# A two-helix minibinder, mutation by mutation

We begin with a 67-residue minibinder that laid two helices across the loops and strands of its target, a carboxypeptidase-like regulatory domain-containing protein from Flavobacteriales.

The target: MIKNLNILIFTFLISTCLYPNGIVSGTVIDCKTNLPIPGAEIIINKSQLNQKLKLTDFDGYFELDISDDTKEIFIRYPKYKEIKINISDSKNLGEIILFKRGCKNR

The starting design: SLSEKILELAQEIGEKFAKAVRILIEKHKNGSLKDLIEDIEDAAEHFTRYFKLMLKIILEEYEEENQ

This is the structural model for those sequences.
Amino acid sequence: MIKNLNILIFTFLISTCLYPNGIVSGTVIDCKTNLPIPGAEIIINKSQLNQKLKLTDFDGYFELDISDDTKEIFIRYPKYKEIKINISDSKNLGEIILFKRGCKNR
Amino acid sequence: SLSEKILELAQEIGEKFAKAVRILIEKHKNGSLKDLIEDIEDAAEHFTRYFKLMLKIILEEYEEENQ
């Protein structure tokens, strides 16, 4: 009886540790039009070659299931300034504005 | 089939682009037509690029399934 309770408690703790806490989400917005940007490229590890393409959807939305040691991601779109996002601050990033020449804030 | 996936993509892009244009028209309701057209052109460029990317992905998936 007591031996089985300890196993149950340990199993519960393992299960909570195995749930991904690394789901990062956000929506990419065009500084000029204020509309979502579909197809913006999300880069998790710039040093890794042949990384599978991760893109924002039609609503500019993305989700990433990342490891706990990922500290930053980059968002890239042609003609726009690449942006670095620090993950340790928040996992739900909200609206992420990409800037190009002529935008009000850069 | 491949053609069905392409038609579904084209339909979805058309619907999303029409929604974007409606939002831009409202945004520029009291503004200049020139500014409206510029924003529509920018949005059109984004959706055209996205269409090309999705077509490439669709083709790659088809080729993998038929090897």
């Amino acid at each position: 009886m007591i031996k089985n309770l300890n196993i149950l408690i340990f199993t519960f703790l393992i299960s909570t540790c195995l749930y991904p806490n690394g789901i990062v989400s956000g929506t990419v917005i065009d500084c000029k039009t204020n509309l979502p940007i579909p197809g913006a490229e999300i880069i998790i590890n710039k040093s890794q070659l042949n990384q599978k393409l991760k893109l924002t959807d039609f609503d500019g939305y993305f989700e990433l299931d990342i490891s706990d040691d990922t500290k930053e991601i980059f968002i890239r779109y042609p003609k726009y300034k690449e942006i670095k996002i620090n993950i340790s601050d928040s996992k739900n990033l909200g609206e992420i504005i990409l800037f190009k020449r002529g935008c009000k804030n850069r | 089939s491949l053609s069905e996936k392409i038609l579904e993509l084209a339909q979805e892009i058309g619907e999303k682009f029409a929604k974007a244009v409606r939002i831009l028209i409202e945004k520029h309701k009291n503004g200049s037509l020139k500014d409206l057209i510029e924003d529509i052109e920018d949005a059109a460029e984004h959706f055209t690029r996205y269409f090309k990317l999705m077509l490439k992905i669709i083709l790659e998936e088809y080729e993998e399934e038929n090897q």

The first helix rested on the target's Leu35 and Phe58. The second reached the target's Pro38, Asp30, Tyr77 and Tyr80, and paired acidic side chains with nearby target lysines. All the structures and binding outcomes here were computed, and none was measured.

Each round mutated the parent sequence, meaning the best binder up to that point, and only improvements were carried forward.

## Round 1: D39S+R49M

On the second helix, Asp39 formed a salt bridge with target Lys32 and touched Thr33. Binder Arg49 hydrogen-bonded to the target's Gly39 backbone and lay against its Tyr77 and Pro78. The call for this pair was that predicted binding went sharply down. No reliable pose emerged, so neither mutation could be singled out.

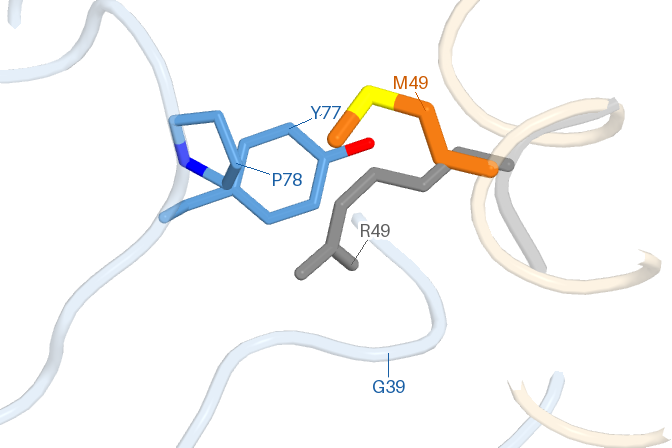
R49M beside target Gly39, Tyr77 and Pro78, with the old side chain gray, the new one orange and target residues blue. The close-ups each come from a single predicted structure, whose polar contacts are dashed; the discussion ignores those that don't recur across predictions.

## Round 2: I13E

Ile13, on the first helix, leaned on target Phe58. In the modelled complex, I13E was a strongly affinity-reducing change. The binder could not be placed with confidence, plausibly because burying a charge against an aromatic ring is costly.

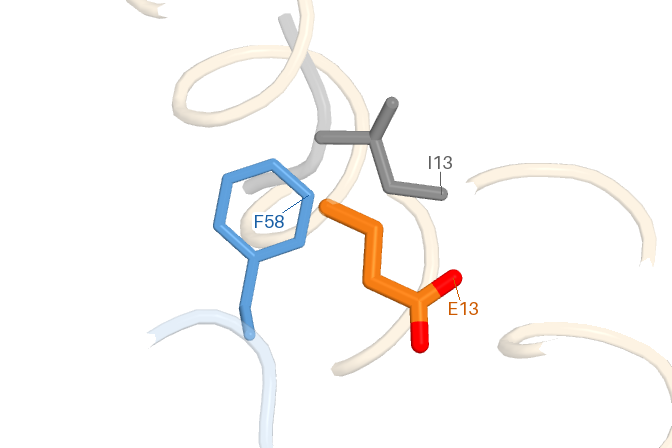
I13E beside target Phe58.

## Round 3: E38L+R49G

On the second helix, Glu38 grazed target Lys32, while Arg49 held the target's Gly39, Tyr77 and Pro78. The predicted effect on affinity was severely detrimental. Neither replacement kept a lasting contact. Glycine removes the side chain and can loosen a helix, although E38L may have shared the blame.

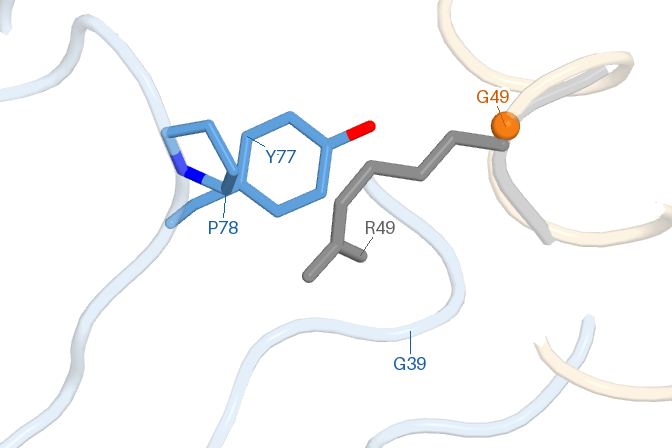
R49G beside target Gly39, Tyr77 and Pro78.

## Round 4: H46K

His46, midway along the second helix, hydrogen-bonded to the target's Asp30, Tyr77 and Tyr80. When binding was computed, the result was a gain over the parent sequence, and H46K was kept. Lysine made a salt bridge with target Asp30, lay along Ile37 and both tyrosines, and still bonded to Tyr80. A full positive charge probably suited the aspartate better, despite target Lys100 nearby.

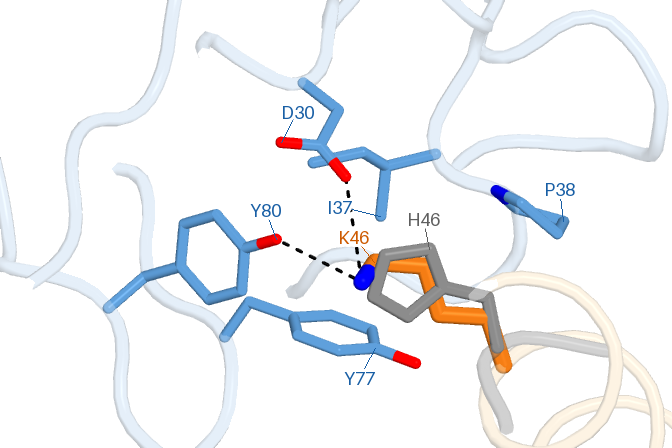
H46K among target Asp30, Ile37, Pro38, Tyr77 and Tyr80.

## Round 5: L9H

Leu9, on the first helix, sat against target Phe58. The call for L9H was that predicted binding went down. Histidine only brushed the ring, suggesting that useful hydrophobic cover had been lost.

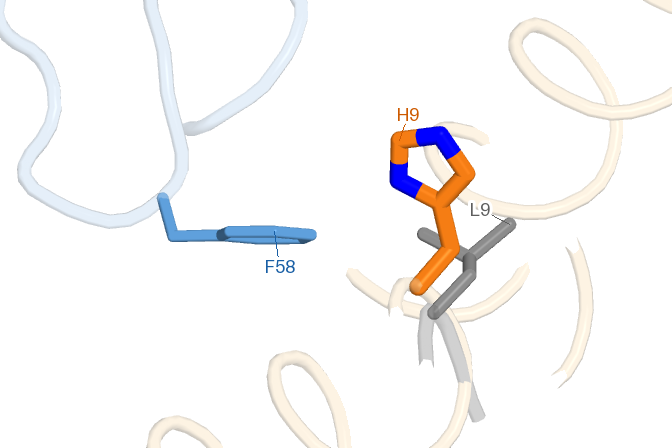
L9H beside target Phe58.

## Round 6: E12V

A turn further along, Glu12 also touched target Phe58. In the modelled complex, E12V was affinity-neutral. Valine kept the contact, so the charge seemed dispensable.

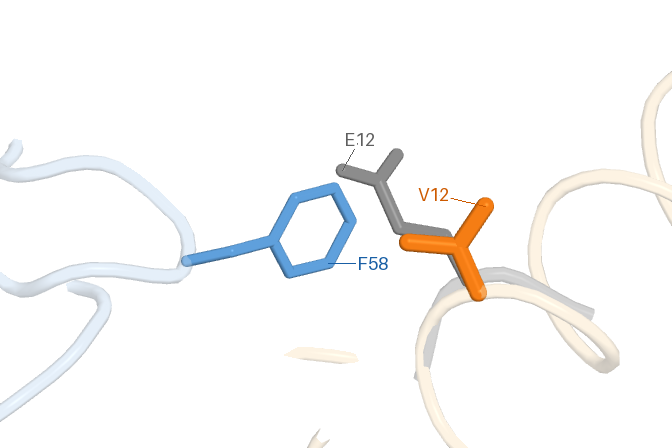
E12V beside target Phe58.

## Round 7: G31S

Gly31 lay in the binder's connecting loop, without a stable target contact. No real effect on affinity was expected from G31S. Serine also stayed clear, though binder Lys27 gained a hydrogen bond to the target's Thr33 backbone.

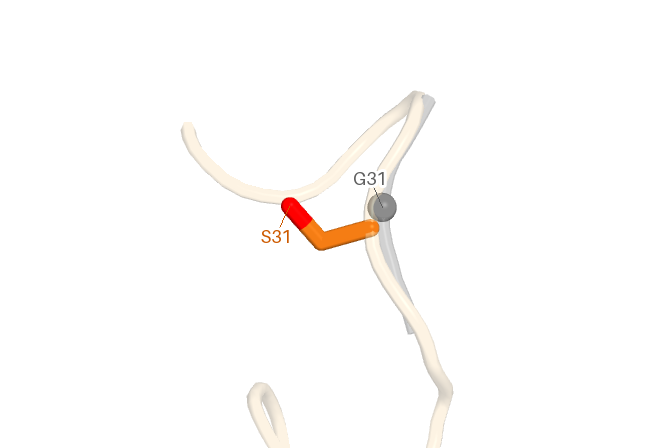
G31S, with no target residue close enough to draw.

## Round 8: E12I

Here Glu12, against target Phe58, became isoleucine. Computed binding came out level with the parent sequence. Isoleucine touched the same ring, and the extra hydrophobic bulk apparently added little.

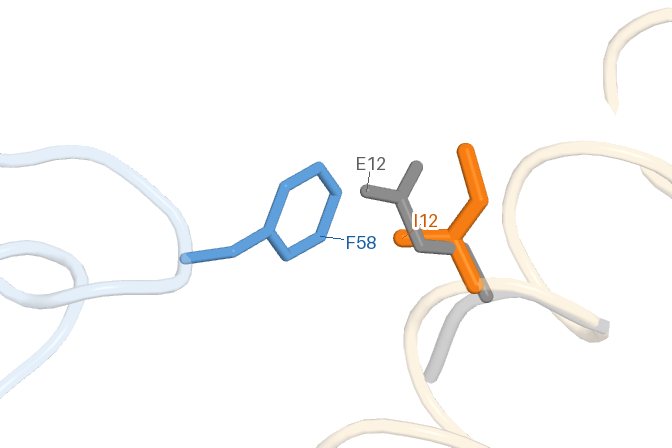
E12I beside target Phe58, with the old binder laid onto the new pose.

## Round 9: E12I+G14S+F47Y

Glu12 touched target Phe58, while Gly14 on the first helix and Phe47 on the second had no steady partner. The call was that predicted binding went up, and all three mutations were carried forward.

Tyr47 rested on target Pro38 and hydrogen-bonded to the target's Phe58 backbone, which a phenylalanine side chain cannot do. Ser14 made no contact but may have steadied its helix. E12I alone had been neutral, pointing to one or both of the other mutations.

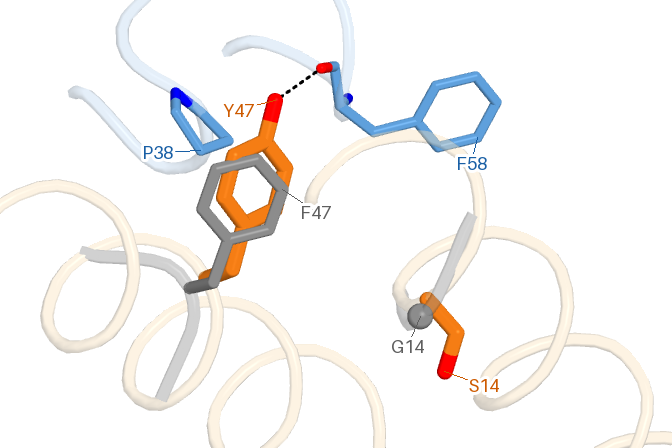
F47Y and G14S, with target Pro38 and Phe58.

## Round 10: I12M+D39Y

Binder Ile12 touched target Phe58, and binder Asp39 paired with target Lys32. In the modelled complex, this variant was affinity-reducing. Methionine kept its contact, while tyrosine lay against target Lys32 and Thr33 without a salt bridge. That lost charge pair was the likelier cause, though neither mutation was tried alone.

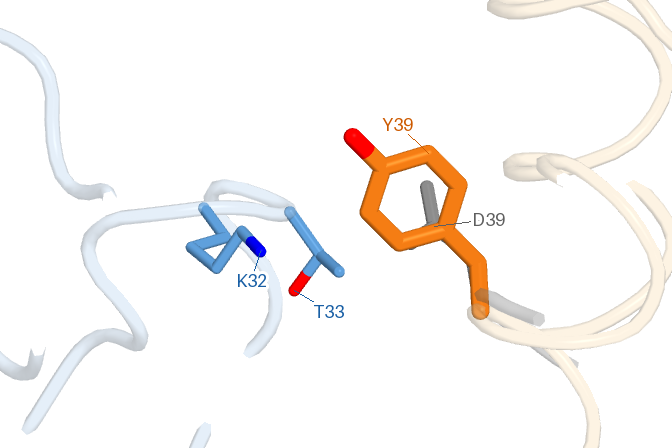
D39Y beside target Lys32 and Thr33.

## Round 11: S3E+L24A+K46H

On the first helix, Ser3 had no partner and Leu24 covered target Thr33 and Leu35. Binder Lys46 paired with target Asp30. The predicted effect on affinity was strongly detrimental. Neither Glu3 nor Ala24 engaged the target, and His46 offered hydrogen bonds in place of the salt bridge. Undoing round 4 probably hurt, and trimming the leucine may have added to the cost.

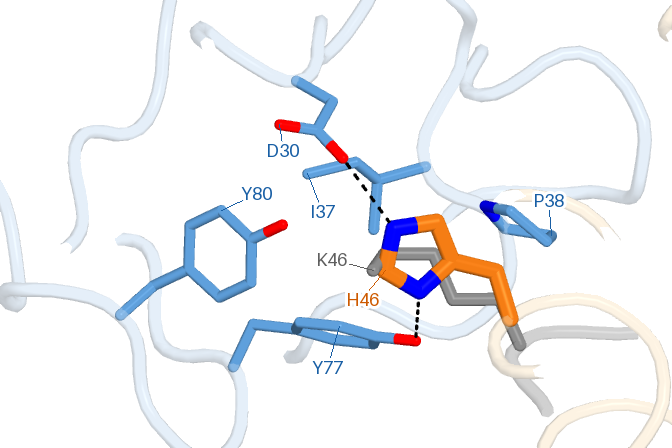
K46H among target Asp30, Ile37, Pro38, Tyr77 and Tyr80.

## Round 12: K34E

Lys34, early in the second helix, had no regular target contact. When binding was computed, the result was parity with the parent sequence. Glu34 found no partner either, and a new salt bridge between binder Glu38 and target Lys32 brought no evident benefit.

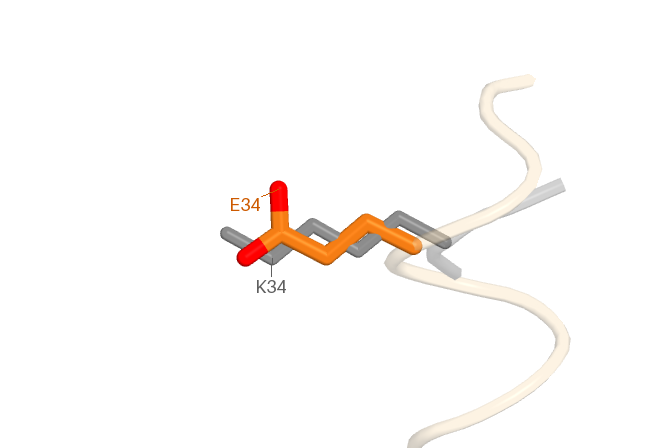
K34E, with no target residue near enough to show.

## Round 13: I12E+Y50A

Ile12 touched target Phe58, and Tyr50, on the second helix, spread across the target's Pro38, Gly39, Asp57 and Phe58. The call was that predicted binding went up. Both mutations were kept, restoring the original Glu12.

Ala50 still reached target Pro38 and Phe58, and the binder's Tyr47 and Phe51 now settled against Phe58 too. Glutamate and isoleucine had been interchangeable at position 12, so Y50A was the likely contributor, perhaps by making room for its neighbours.

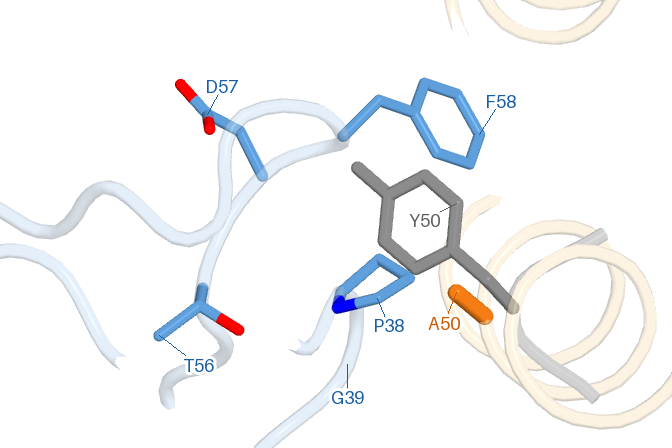
Y50A beside target Pro38, Gly39, Thr56, Asp57 and Phe58.

## Round 14: A20R+K46R+Y47S

Ala20, on the first helix, touched target Leu35. The binder's Lys46 paired with target Asp30, and its Tyr47 held target Pro38 and Phe58. In the modelled complex, the combination was affinity-reducing. Arg20 gained a salt bridge to target Asp59 and Arg46 kept the one to Asp30, but Ser47 scarcely reached Phe58. Losing the tyrosine may have outweighed the new contacts, though the three effects were not separated.

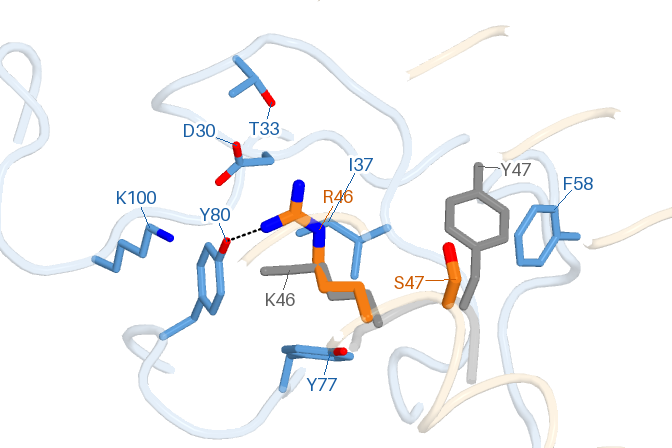
K46R and Y47S, with target Asp30, Ile37, Phe58, Tyr77, Tyr80 and Lys100.

## Round 15: D42R+K46G+I57K

On the second helix, Asp42 sat near the like-charged target Asp30, Lys46 paired with that same aspartate, and Ile57 touched target Leu55. The predicted effect on affinity was detrimental. Arg42 and Gly46 made backbone hydrogen bonds to target Tyr77, but the salt bridge was gone and Lys57 approached target Lys54. Both the lost attraction and the new repulsion could have contributed.

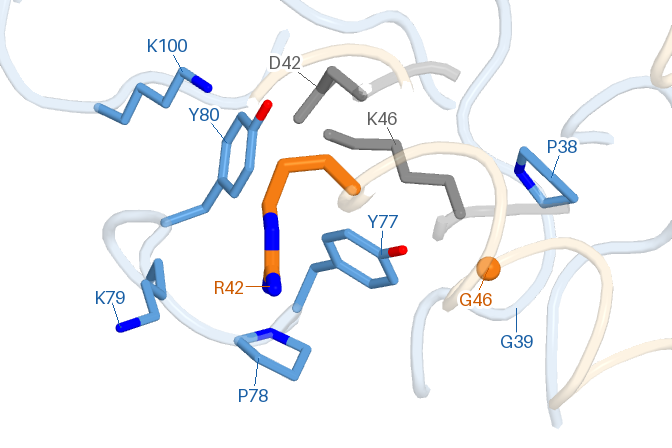
K46G and D42R, with target Pro38, Tyr77, Tyr80 and Lys100.

## Round 16: K46I+A50I+F51I

Binder Lys46 paired with target Asp30, while binder Ala50 and Phe51 bordered target Phe58. Computed binding showed a large loss relative to the parent sequence. Ile46 touched target Pro38 and Tyr77 but made no polar bonds, Ile50 kept only Phe58, and Ile51 lost contact. The missing charge and awkward branched side chains were both plausible causes.

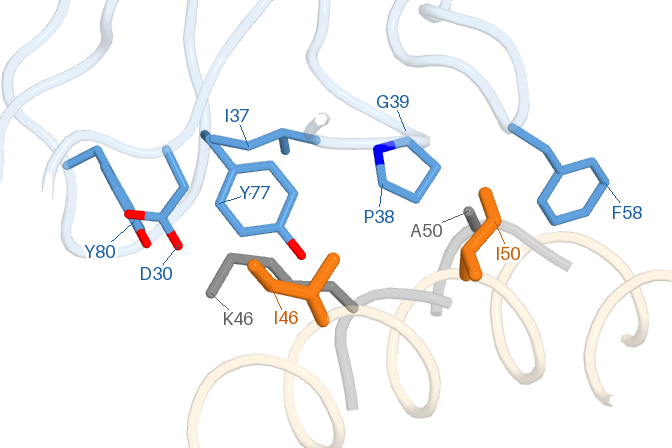
K46I and A50I, with target Asp30, Pro38, Phe58, Tyr77 and Tyr80.

## Round 17: I13V+E64D

Ile13 leaned on target Phe58, and Glu64, near the binder's end, paired with target Lys52. The call was that predicted binding stayed flat. Valine kept the hydrophobic contact, while Asp64 lost a salt bridge that apparently mattered little.

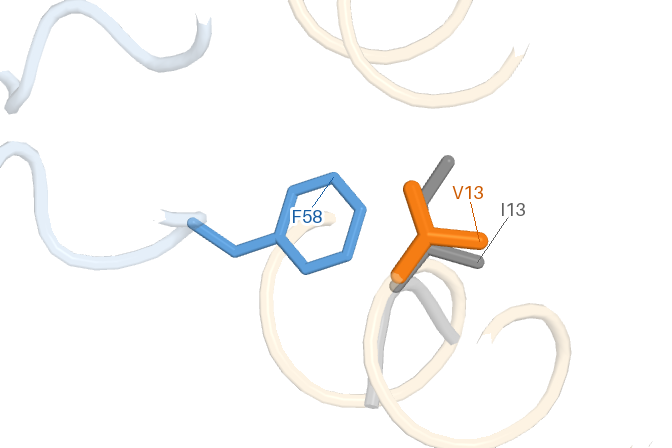
I13V beside target Phe58.

## The best design: G14S+H46K+F47Y+Y50A

The parent sequence from round 13 finished on top, with a confidently modelled interface and far better predicted binding than the start.

Its sequence: SLSEKILELAQEISEKFAKAVRILIEKHKNGSLKDLIEDIEDAAEKYTRAFKLMLKIILEEYEEENQ

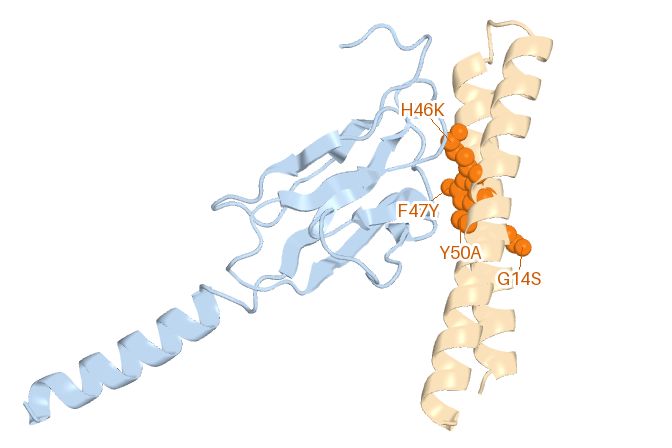
The whole final complex, with the target pale blue, the binder pale orange and side chains that differ from the start as orange spheres.

So what did this target want? The predictions favored hydrophobic cover around its Phe58, with leucine at binder position 9 and isoleucine or valine at 13. They also favored a small alanine at 50, flanked by Phe51 and by Tyr47 with its bond to the target backbone. At 46, the preferred residue was lysine, running past the target's tyrosines to its Asp30.

The best design also kept Leu24 on target Leu35, Asp39 opposite target Lys32, and Arg49 along target Tyr77 and Pro78, although the evidence for these came only from combined mutations. Binder positions 12, 31, 34 and 64 looked tolerant.

The predictions argued against polar or charged residues at 9 and 13, bulk at 50, and combinations that removed the positive charge at 46 or 49.